Practice Rounds in Nanobody Design: DNA Polymerase V

The target is DNA polymerase V from Enterobacterales, an enzyme known for copying past damaged DNA; the sequence shown may be only one domain of it. The binder is a nanobody, a single antibody domain that reaches its target through three loops, CDR1, CDR2 and CDR3. Each effect reported here rests on how a structure prediction model scores the interface, and the structures too are computed, not measured. Residues are numbered sequentially along each chain as shown.

Target: MPRRSDIPVAFDAAMKRDAAGRYTVTVRDFIHQLTAVNHHFSPSQANAWIRQYKISWRLYEEGEHGFNIYSRYNPN
Starting design: QVQLQESGGGLVQAGGSLRLSCAASGRTSSLSAMGWFRKAPGKEREFVAAIRLLLGRTYYADSVKGRFAFSRDNAKNTVYLQMNSLKPEDTAVYYCVAAVIGRRDLSLEEYYDYWGQGTQVTVSS

A model of the two together, with the target as the first chain:
């Protein structure tokens, strides 16, 4: 049985730091990491989870079929 | 919190080339897309080209495809628009634009948060 505690771990595993130093997560990578821990999210479910639980992250780029990219908001 | 400065406009004969530059300063790490719009006398402002900054995908208006090309210098937060085979119809003020959120349709001017002051391009016959 997949555990709900694996979902944030999958999000963290999908996190990347780009050349500009910002932290990003693609919904595509998040879904891939979730599948590796037996969670099977659609893009809709992945986006909804990010919006609910990752409040310091914001939409960075809209992708086709909900394959969005999120970045970590830095207010300073 | 982002400032955009265009340069590279001028007068050129039809068939010629110009390269526009747009330097971004300020909180540029928040940007996801940059682009160009233009305003010609007697016409509505129109989309020219855009680039998504993370992966580099480019988009062009049909009227400029094959003649205009985007490039960028990541080290300097600068994008370039190479304009080749220029026509009198390309005469306009060209505005550099930037967006915090890269929406699905980058041709819509309301999705751009920052606008430069514009640079004049004049193509004589």
């Amino acid at each position: 049985m997949p555990r709900r505690s694996d979902i944030p771990v999958a999000f963290d595993a999908a996190m990347k730091r780009d050349a500009a130093g910002r932290y990003t997560v693609t919904v595509r990578d998040f879904i891939h990491q979730l599948t590796a821990v037996n969670h099977h999210f659609s893009p809709s479910q992945a986006n909804a989870w990010i919006r609910q639980y990752k409040i310091s992250w914001r939409l960075y780029e809209e992708g086709e079929h909900g394959f969005n990219i999120y970045s970590r908001y830095n207010p300073n | 919190q982002v400032q955009l400065q265009e340069s590279g406009g001028g007068l050129v004969q039809a068939g010629g080339s110009l390269r526009l530059s747009c330097a971004a300063s300020g909180r540029t790490s928040s940007l996801s897309a940059m682009g160009w719009f233009r305003k010609a006398p007697g016409k509505e402002r129109e989309f020219v080209a855009a680039i998504r900054l993370l992966l580099g995908r480019t988009y062009y208006a049909d009227s400029v495809k094959g003649r205009f090309a985007f490039s960028r210098d990541n080290a300097k937060n600068t994008v370039y628009l190479q304009m080749n085979s220029l026509k009198p119809e390309d005469t306009a003020v060209y505005y550099c634009v930037a967006a915090v959120i890269g929406r699905r349709d980058l041709s819509l001017e309301e999705y751009y948060d920052y606008w430069g002051q514009g640079t004049q391009v004049t193509v004589s016959s």

In the modelled complex, the starting design sits against target strand residues R58 to E61 and the loop that follows, E62 to E64. In CDR1, the backbones of S29 and L31 hydrogen-bond to target R22 and Y60, while the S32 side chain hydrogen-bonds to the backbone of Y60 and rests against that residue. In CDR2, R52 lies against E61, and L54 against Y60 and I69. In CDR3, I101 covers L59, G102 pairs backbone to backbone with Y60 and E62, R103 forms a salt bridge with E62, and R104 lies along E62, G63 and E64, with its backbone hydrogen-bonded to E62. This design is the first reference. Each round mutates the current reference, and a variant that ranks higher replaces it.

1. What happens when one CDR2 residue and two CDR3 residues change together, as R52->N/I101->F/R104->H?
Result: The variant ranks far lower, and the reference stays. The model no longer places these residues reliably, so the reference's contacts from R52 to E61, I101 to L59 and R104 to E62, G63 and E64 have no trustworthy replacements. Asparagine lacks the positive charge that arginine holds near acidic E61, which may contribute, but three mutations came together and none can be singled out.

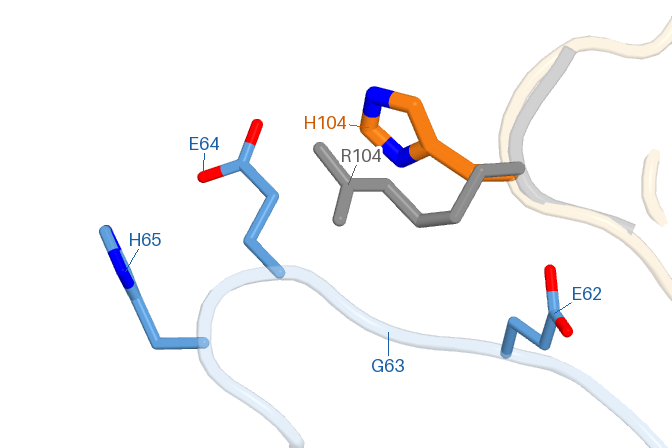
Close-up of R104->H laid onto the earlier design's pose, near target residues E62, G63, E64 and H65, with the old side chain gray, the new one orange and the target blue. These views use one predicted model apiece and draw its polar contacts as dashes; the discussion ignores those that don't recur across predictions.

2. How does the reference respond to two CDR1 and two CDR2 mutations, S29->G/S30->N/R52->A/L54->Y?
Result: Binding is predicted to weaken greatly, so the reference is unchanged. Before the mutations, the S29 backbone bonds to R22, S30 makes only slight contact with R58, R52 lies against E61, and L54 covers Y60 and I69. Afterwards no dependable arrangement is predicted. Alanine removes the charge facing E61, a plausible part of the loss, though the other three mutations may matter as much.

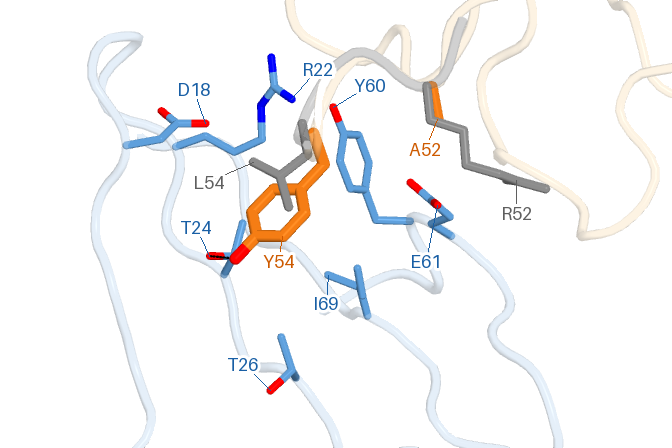
Close-up of L54->Y and R52->A, with target residues including R22, T24, Y60, E61 and I69.

3. In CDR1, what does L31->E do on its own?
Result: The variant ranks about level with the reference, which is kept. Residue 31 holds Y60 through its backbone, and that hydrogen bond remains with glutamate in place. Elsewhere, R104 loses its contact with G63. An acidic side chain seems tolerable here, perhaps because this position's listed contact does not depend on the side chain.

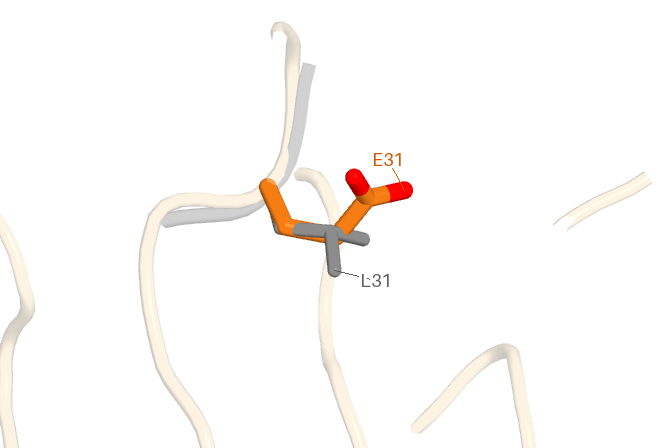
Close-up of L31->E, where no target residue is close enough to be drawn.

4. In CDR3, what follows from replacing a long, charged side chain with a shorter, oily one, R104->L?
Result: The variant comes out ahead in the prediction and becomes the new reference. Leucine keeps the whole set of listed contacts: the backbone hydrogen bond to E62 and the packing against E62, G63 and E64. The contacts therefore do not explain the gain. It is still notable, since arginine's positive charge might have been expected to suit a stretch containing two glutamates.

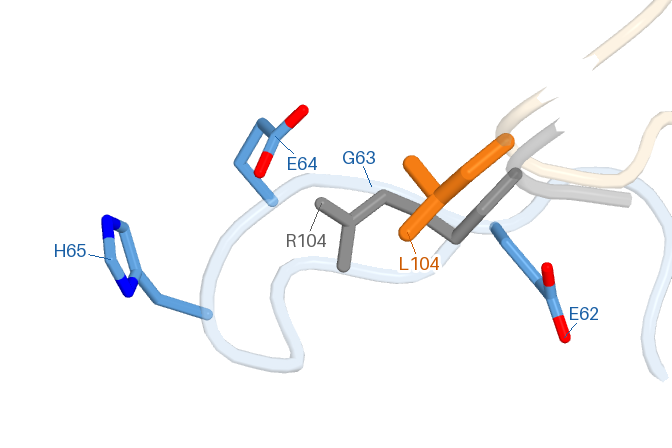
Close-up of R104->L, with target residues E62, G63, E64 and H65.

5. What if arginine returns at 104 alongside two other mutations, L31->I/I101->Y/L104->R?
Result: This combination falls far behind, and the reference, with L104, stays. The model gives no reliable placement for the three residues, so the earlier contacts with Y60, L59 and the E62 to E64 stretch cannot be traced. Tyrosine is larger than isoleucine and may crowd the spot over L59, but the mutations are not separated.

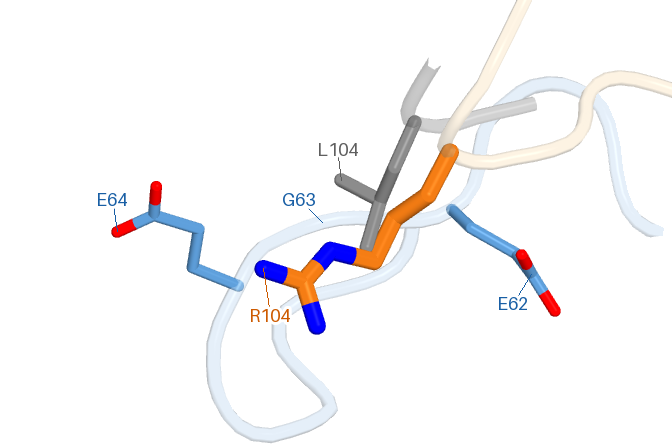
Close-up of L104->R, with target residues E62, G63 and E64.

6. Does an aromatic ring suit position 104 of CDR3, as in L104->F?
Result: The variant ranks lower, and L104 is retained. Phenylalanine keeps the backbone hydrogen bond to E62 and still lies against G63 and E64, but its packing against E62 is gone. Being bulkier than leucine, the ring probably fits this stretch less well.

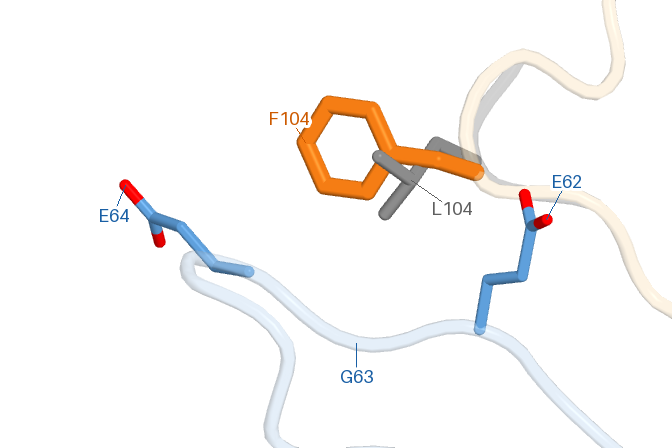
Close-up of L104->F, with target residues E62, G63 and E64.

7. Four mutations now span all three loops: R27->Y/L31->Y in CDR1, L53->V in CDR2 and L104->I in CDR3. Where does the variant land?
Result: It comes out behind, so the reference holds. I104 repeats all the contacts of L104, and Y31 keeps the backbone bond to Y60. V53 grazes R22 as well as Y60, while position 27 gives up a faint touch on Y73. The clearest loss is at unmutated S30, whose backbone hydrogen bond to R58 disappears. That may account for the drop, but no single mutation can be blamed.

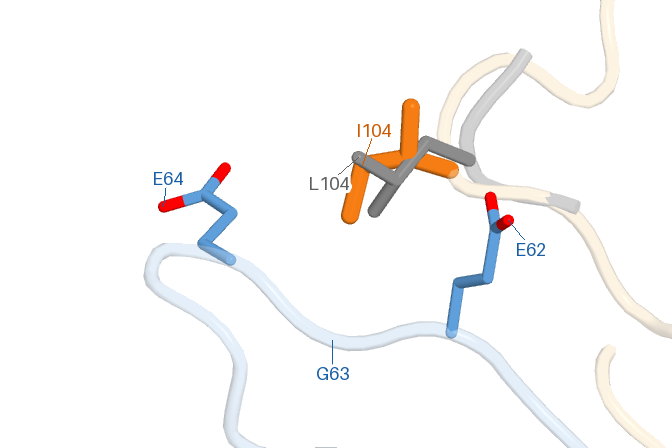
Close-up of L104->I, with target residues E62, G63 and E64.

8. What do three mutations toward oily side chains do, R27->L/L31->F in CDR1 with L54->F in CDR2?
Result: The prediction is essentially flat, and the reference is not replaced. F54 retains Y60 and I69 and adds T26, as a larger side chain might. F31 keeps the backbone bond to Y60, and L27 loses only the marginal contact with Y73. The extra reach at 54 brings no visible net advantage in this combination.

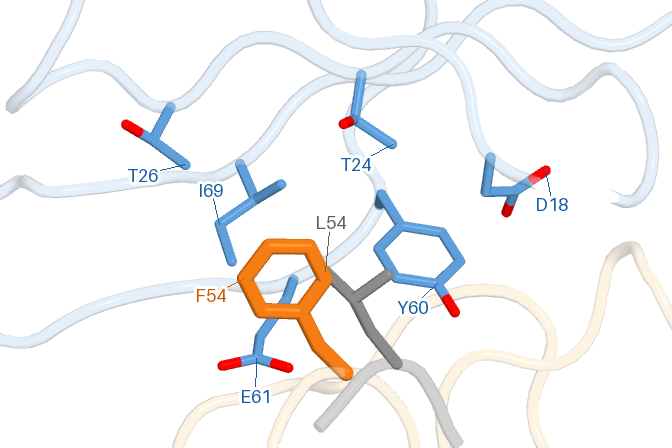
Close-up of L54->F, with target residues including T24, T26, Y60 and I69.

9. How does the interface take two CDR1 and two CDR3 mutations, S30->A/S32->Y/I101->Y/G102->S?
Result: The variant ranks far lower, leaving the reference in place. Four anchors are touched at once: the S30 backbone bond to R58, the S32 side-chain bond to the backbone of Y60, the I101 contact with L59, and the G102 backbone pairing with Y60 and E62. None is confidently placed afterwards. Two bulky tyrosines entering a close-packed region may be too much, though the round cannot show which mutation matters most.

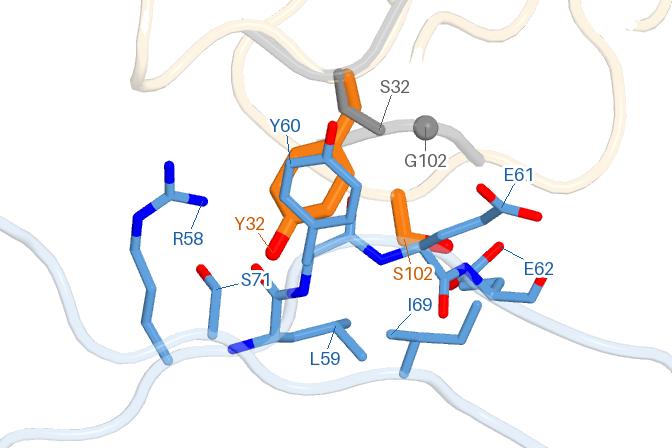
Close-up of S32->Y and G102->S laid onto the earlier design's pose, with target residues including R58, L59, Y60, E61 and E62.

10. What results from one mutation in each loop, S29->F/R52->K/I101->V?
Result: Binding is predicted to strengthen, and this variant becomes the reference. F29 keeps the backbone bond to R22 and now also lies against G21, R22 and N74, contacts that serine did not make. K52 stays against E61, and V101 stays on L59. The added surface from phenylalanine is a reasonable explanation, but the three mutations share the credit.

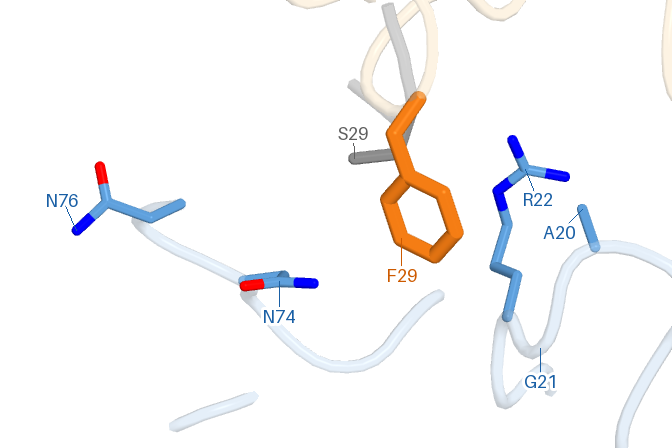
Close-up of S29->F, with target residues including G21, R22 and N74.

11. With F29 now in place, what does the acidic mutation L31->D do in CDR1?
Result: The variant ranks lower, and L31 stays. D31 still bonds to Y60 through its backbone, so the direct contact is intact. The change shows up nearby, where F29 loses its packing against R22 and N74. That loss plausibly explains the result, although the contacts do not say why aspartate would cause it.

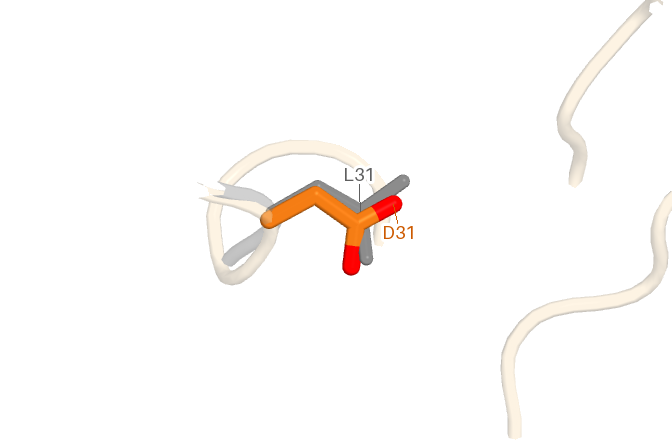
Close-up of L31->D, where no target residue is close enough to be drawn.

12. In CDR2, what does removing the charge through K52->Q do?
Result: This single mutation drops the design far behind, and K52 is kept. Lysine lies against E61 in the reference, whereas glutamine has no reliably predicted placement. The two side chains are fairly similar in length, so the missing positive charge opposite an acidic residue is the likeliest reason.

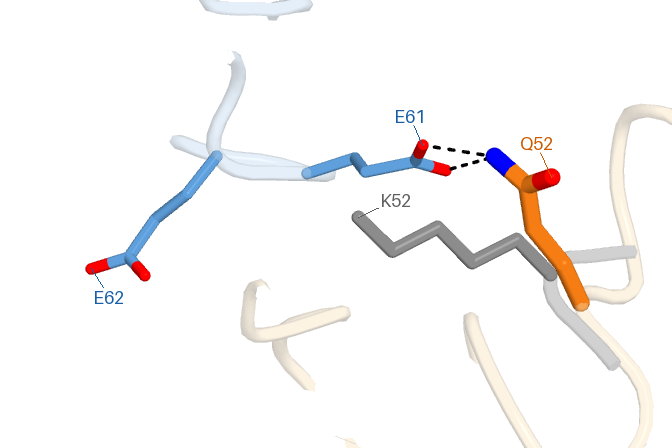
Close-up of K52->Q, with target residues E61 and E62.

13. In CDR1, can a branched, oily side chain replace a small polar one, S32->I?
Result: Binding is predicted to weaken greatly, and the reference keeps S32. Serine bonds through its side chain to the backbone of Y60 and rests against that residue; with isoleucine, no trustworthy pose emerges. Isoleucine is considerably larger, so crowding against Y60 is a plausible cause.

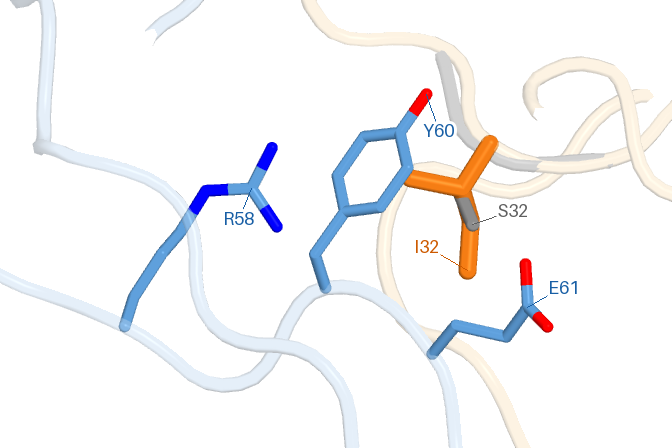
Close-up of S32->I laid onto the earlier design's pose, with target residues R58, Y60 and E61.

14. What happens when S32->A/L53->V/G102->A/Y111->R are combined across the three loops?
Result: The variant ranks higher and becomes the reference. A32 gives up the serine side-chain hydrogen bond but still rests against Y60. A102 keeps the backbone pairing with Y60 and E62 and adds contact with E61. V53 brushes Y60, and residue 111 has no steady target contact before or after. Elsewhere, K52 gains a salt bridge with E61, and L54 trades Y60 for T24. The new salt bridge may help, but the gain cannot be assigned to any one mutation.

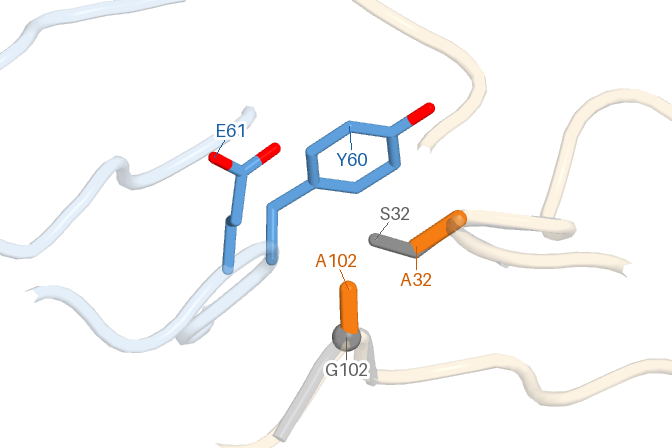
Close-up of G102->A and S32->A, with target residues Y60 and E61.

15. At the edge of CDR1, does R27->N matter?
Result: There is no real shift in the ranking, and R27 remains. Arginine only grazes P75, and asparagine has no lasting contact with the target. Losing so slight a touch would be expected to cost little.

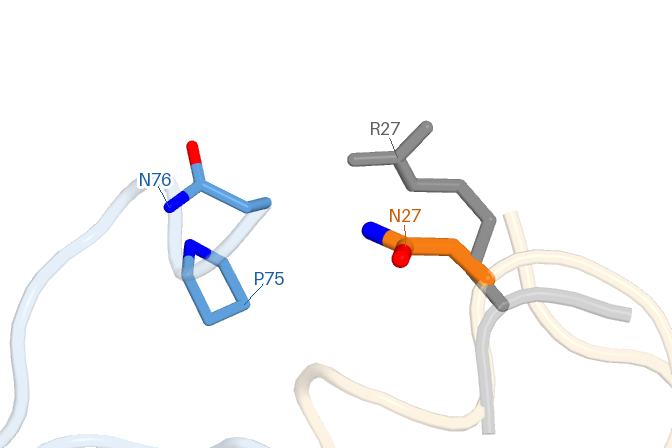
Close-up of R27->N, with target residues P75 and N76.

16. What do V53->L in CDR2 and A102->V/L104->R in CDR3 do together?
Result: The variant comes out far behind, and the reference stands. L53 still grazes Y60, and V102 keeps both its backbone pairing and its contact with E61. The visible damage is at 104, where arginine loses the backbone bond to E62 and the contact with G63, leaving slight touches on E62 and E64. New contacts from F29 to Y73 and L54 to Y60 do not make up for it. The lost hold at 104 probably matters, though the mutations remain unseparated.

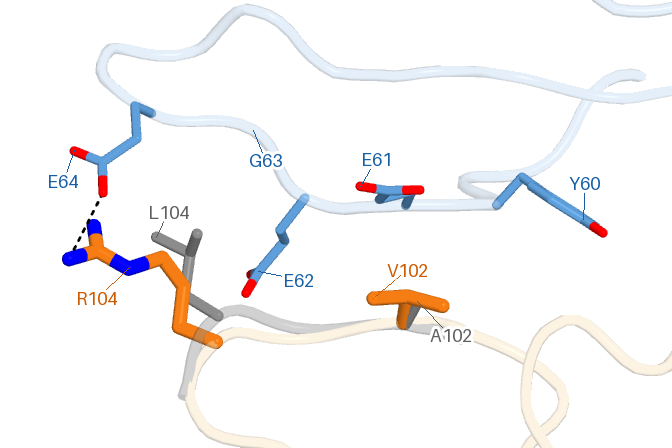
Close-up of A102->V and L104->R, with target residues Y60, E61, E62, G63 and E64.

The best design overall is the reference set in round 14, which is predicted to rank far above the starting design.
Final design: QVQLQESGGGLVQAGGSLRLSCAASGRTFSLAAMGWFRKAPGKEREFVAAIKVLLGRTYYADSVKGRFAFSRDNAKNTVYLQMNSLKPEDTAVYYCVAAVVARLDLSLEERYDYWGQGTQVTVSS

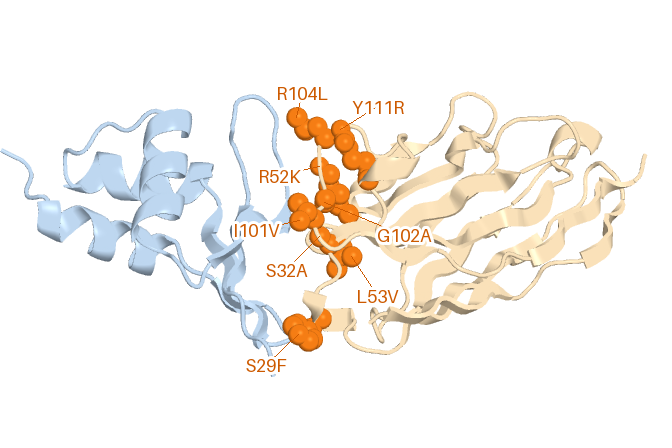
The whole final complex, with the target pale blue, the binder pale orange and the side chains that differ from the start shown as orange spheres.

What does this target want from a binder? The predictions favor a positive charge at 52, facing E61. Lysine is the final choice, its neutral replacement glutamine fails badly alone, and asparagine and alanine appear only in failing combinations. At 104, leucine is favored along E62, G63 and E64: it outranks arginine in a direct swap, and phenylalanine ranks lower. Isoleucine and histidine were tried there only in losing groups.

Small side chains look safest at 32, beside Y60. Isoleucine alone does great harm, and tyrosine fails within a group, while alanine belongs to a successful one. At 102, glycine and alanine both preserve the backbone pairing with Y60 and E62; serine and valine occur only in poor combinations. At 101, over L59, isoleucine and valine fit, while every group carrying an aromatic residue there falls far behind. R103, never mutated, keeps its salt bridge with E62 in the final model.

Phenylalanine at 29 adds useful-looking contact around R22, but its benefit was not isolated. Position 31 works through its backbone, yet its side chain is not free to be anything: glutamate was neutral in an early reference, and aspartate was costly in a later one. Position 27 tolerates change, at least to asparagine. Overall, the predictions favor keeping the backbone bonds along R58, Y60 and E62, matching the acidic residue E61 with a positive charge, and avoiding bulk where the loops lie close to Y60.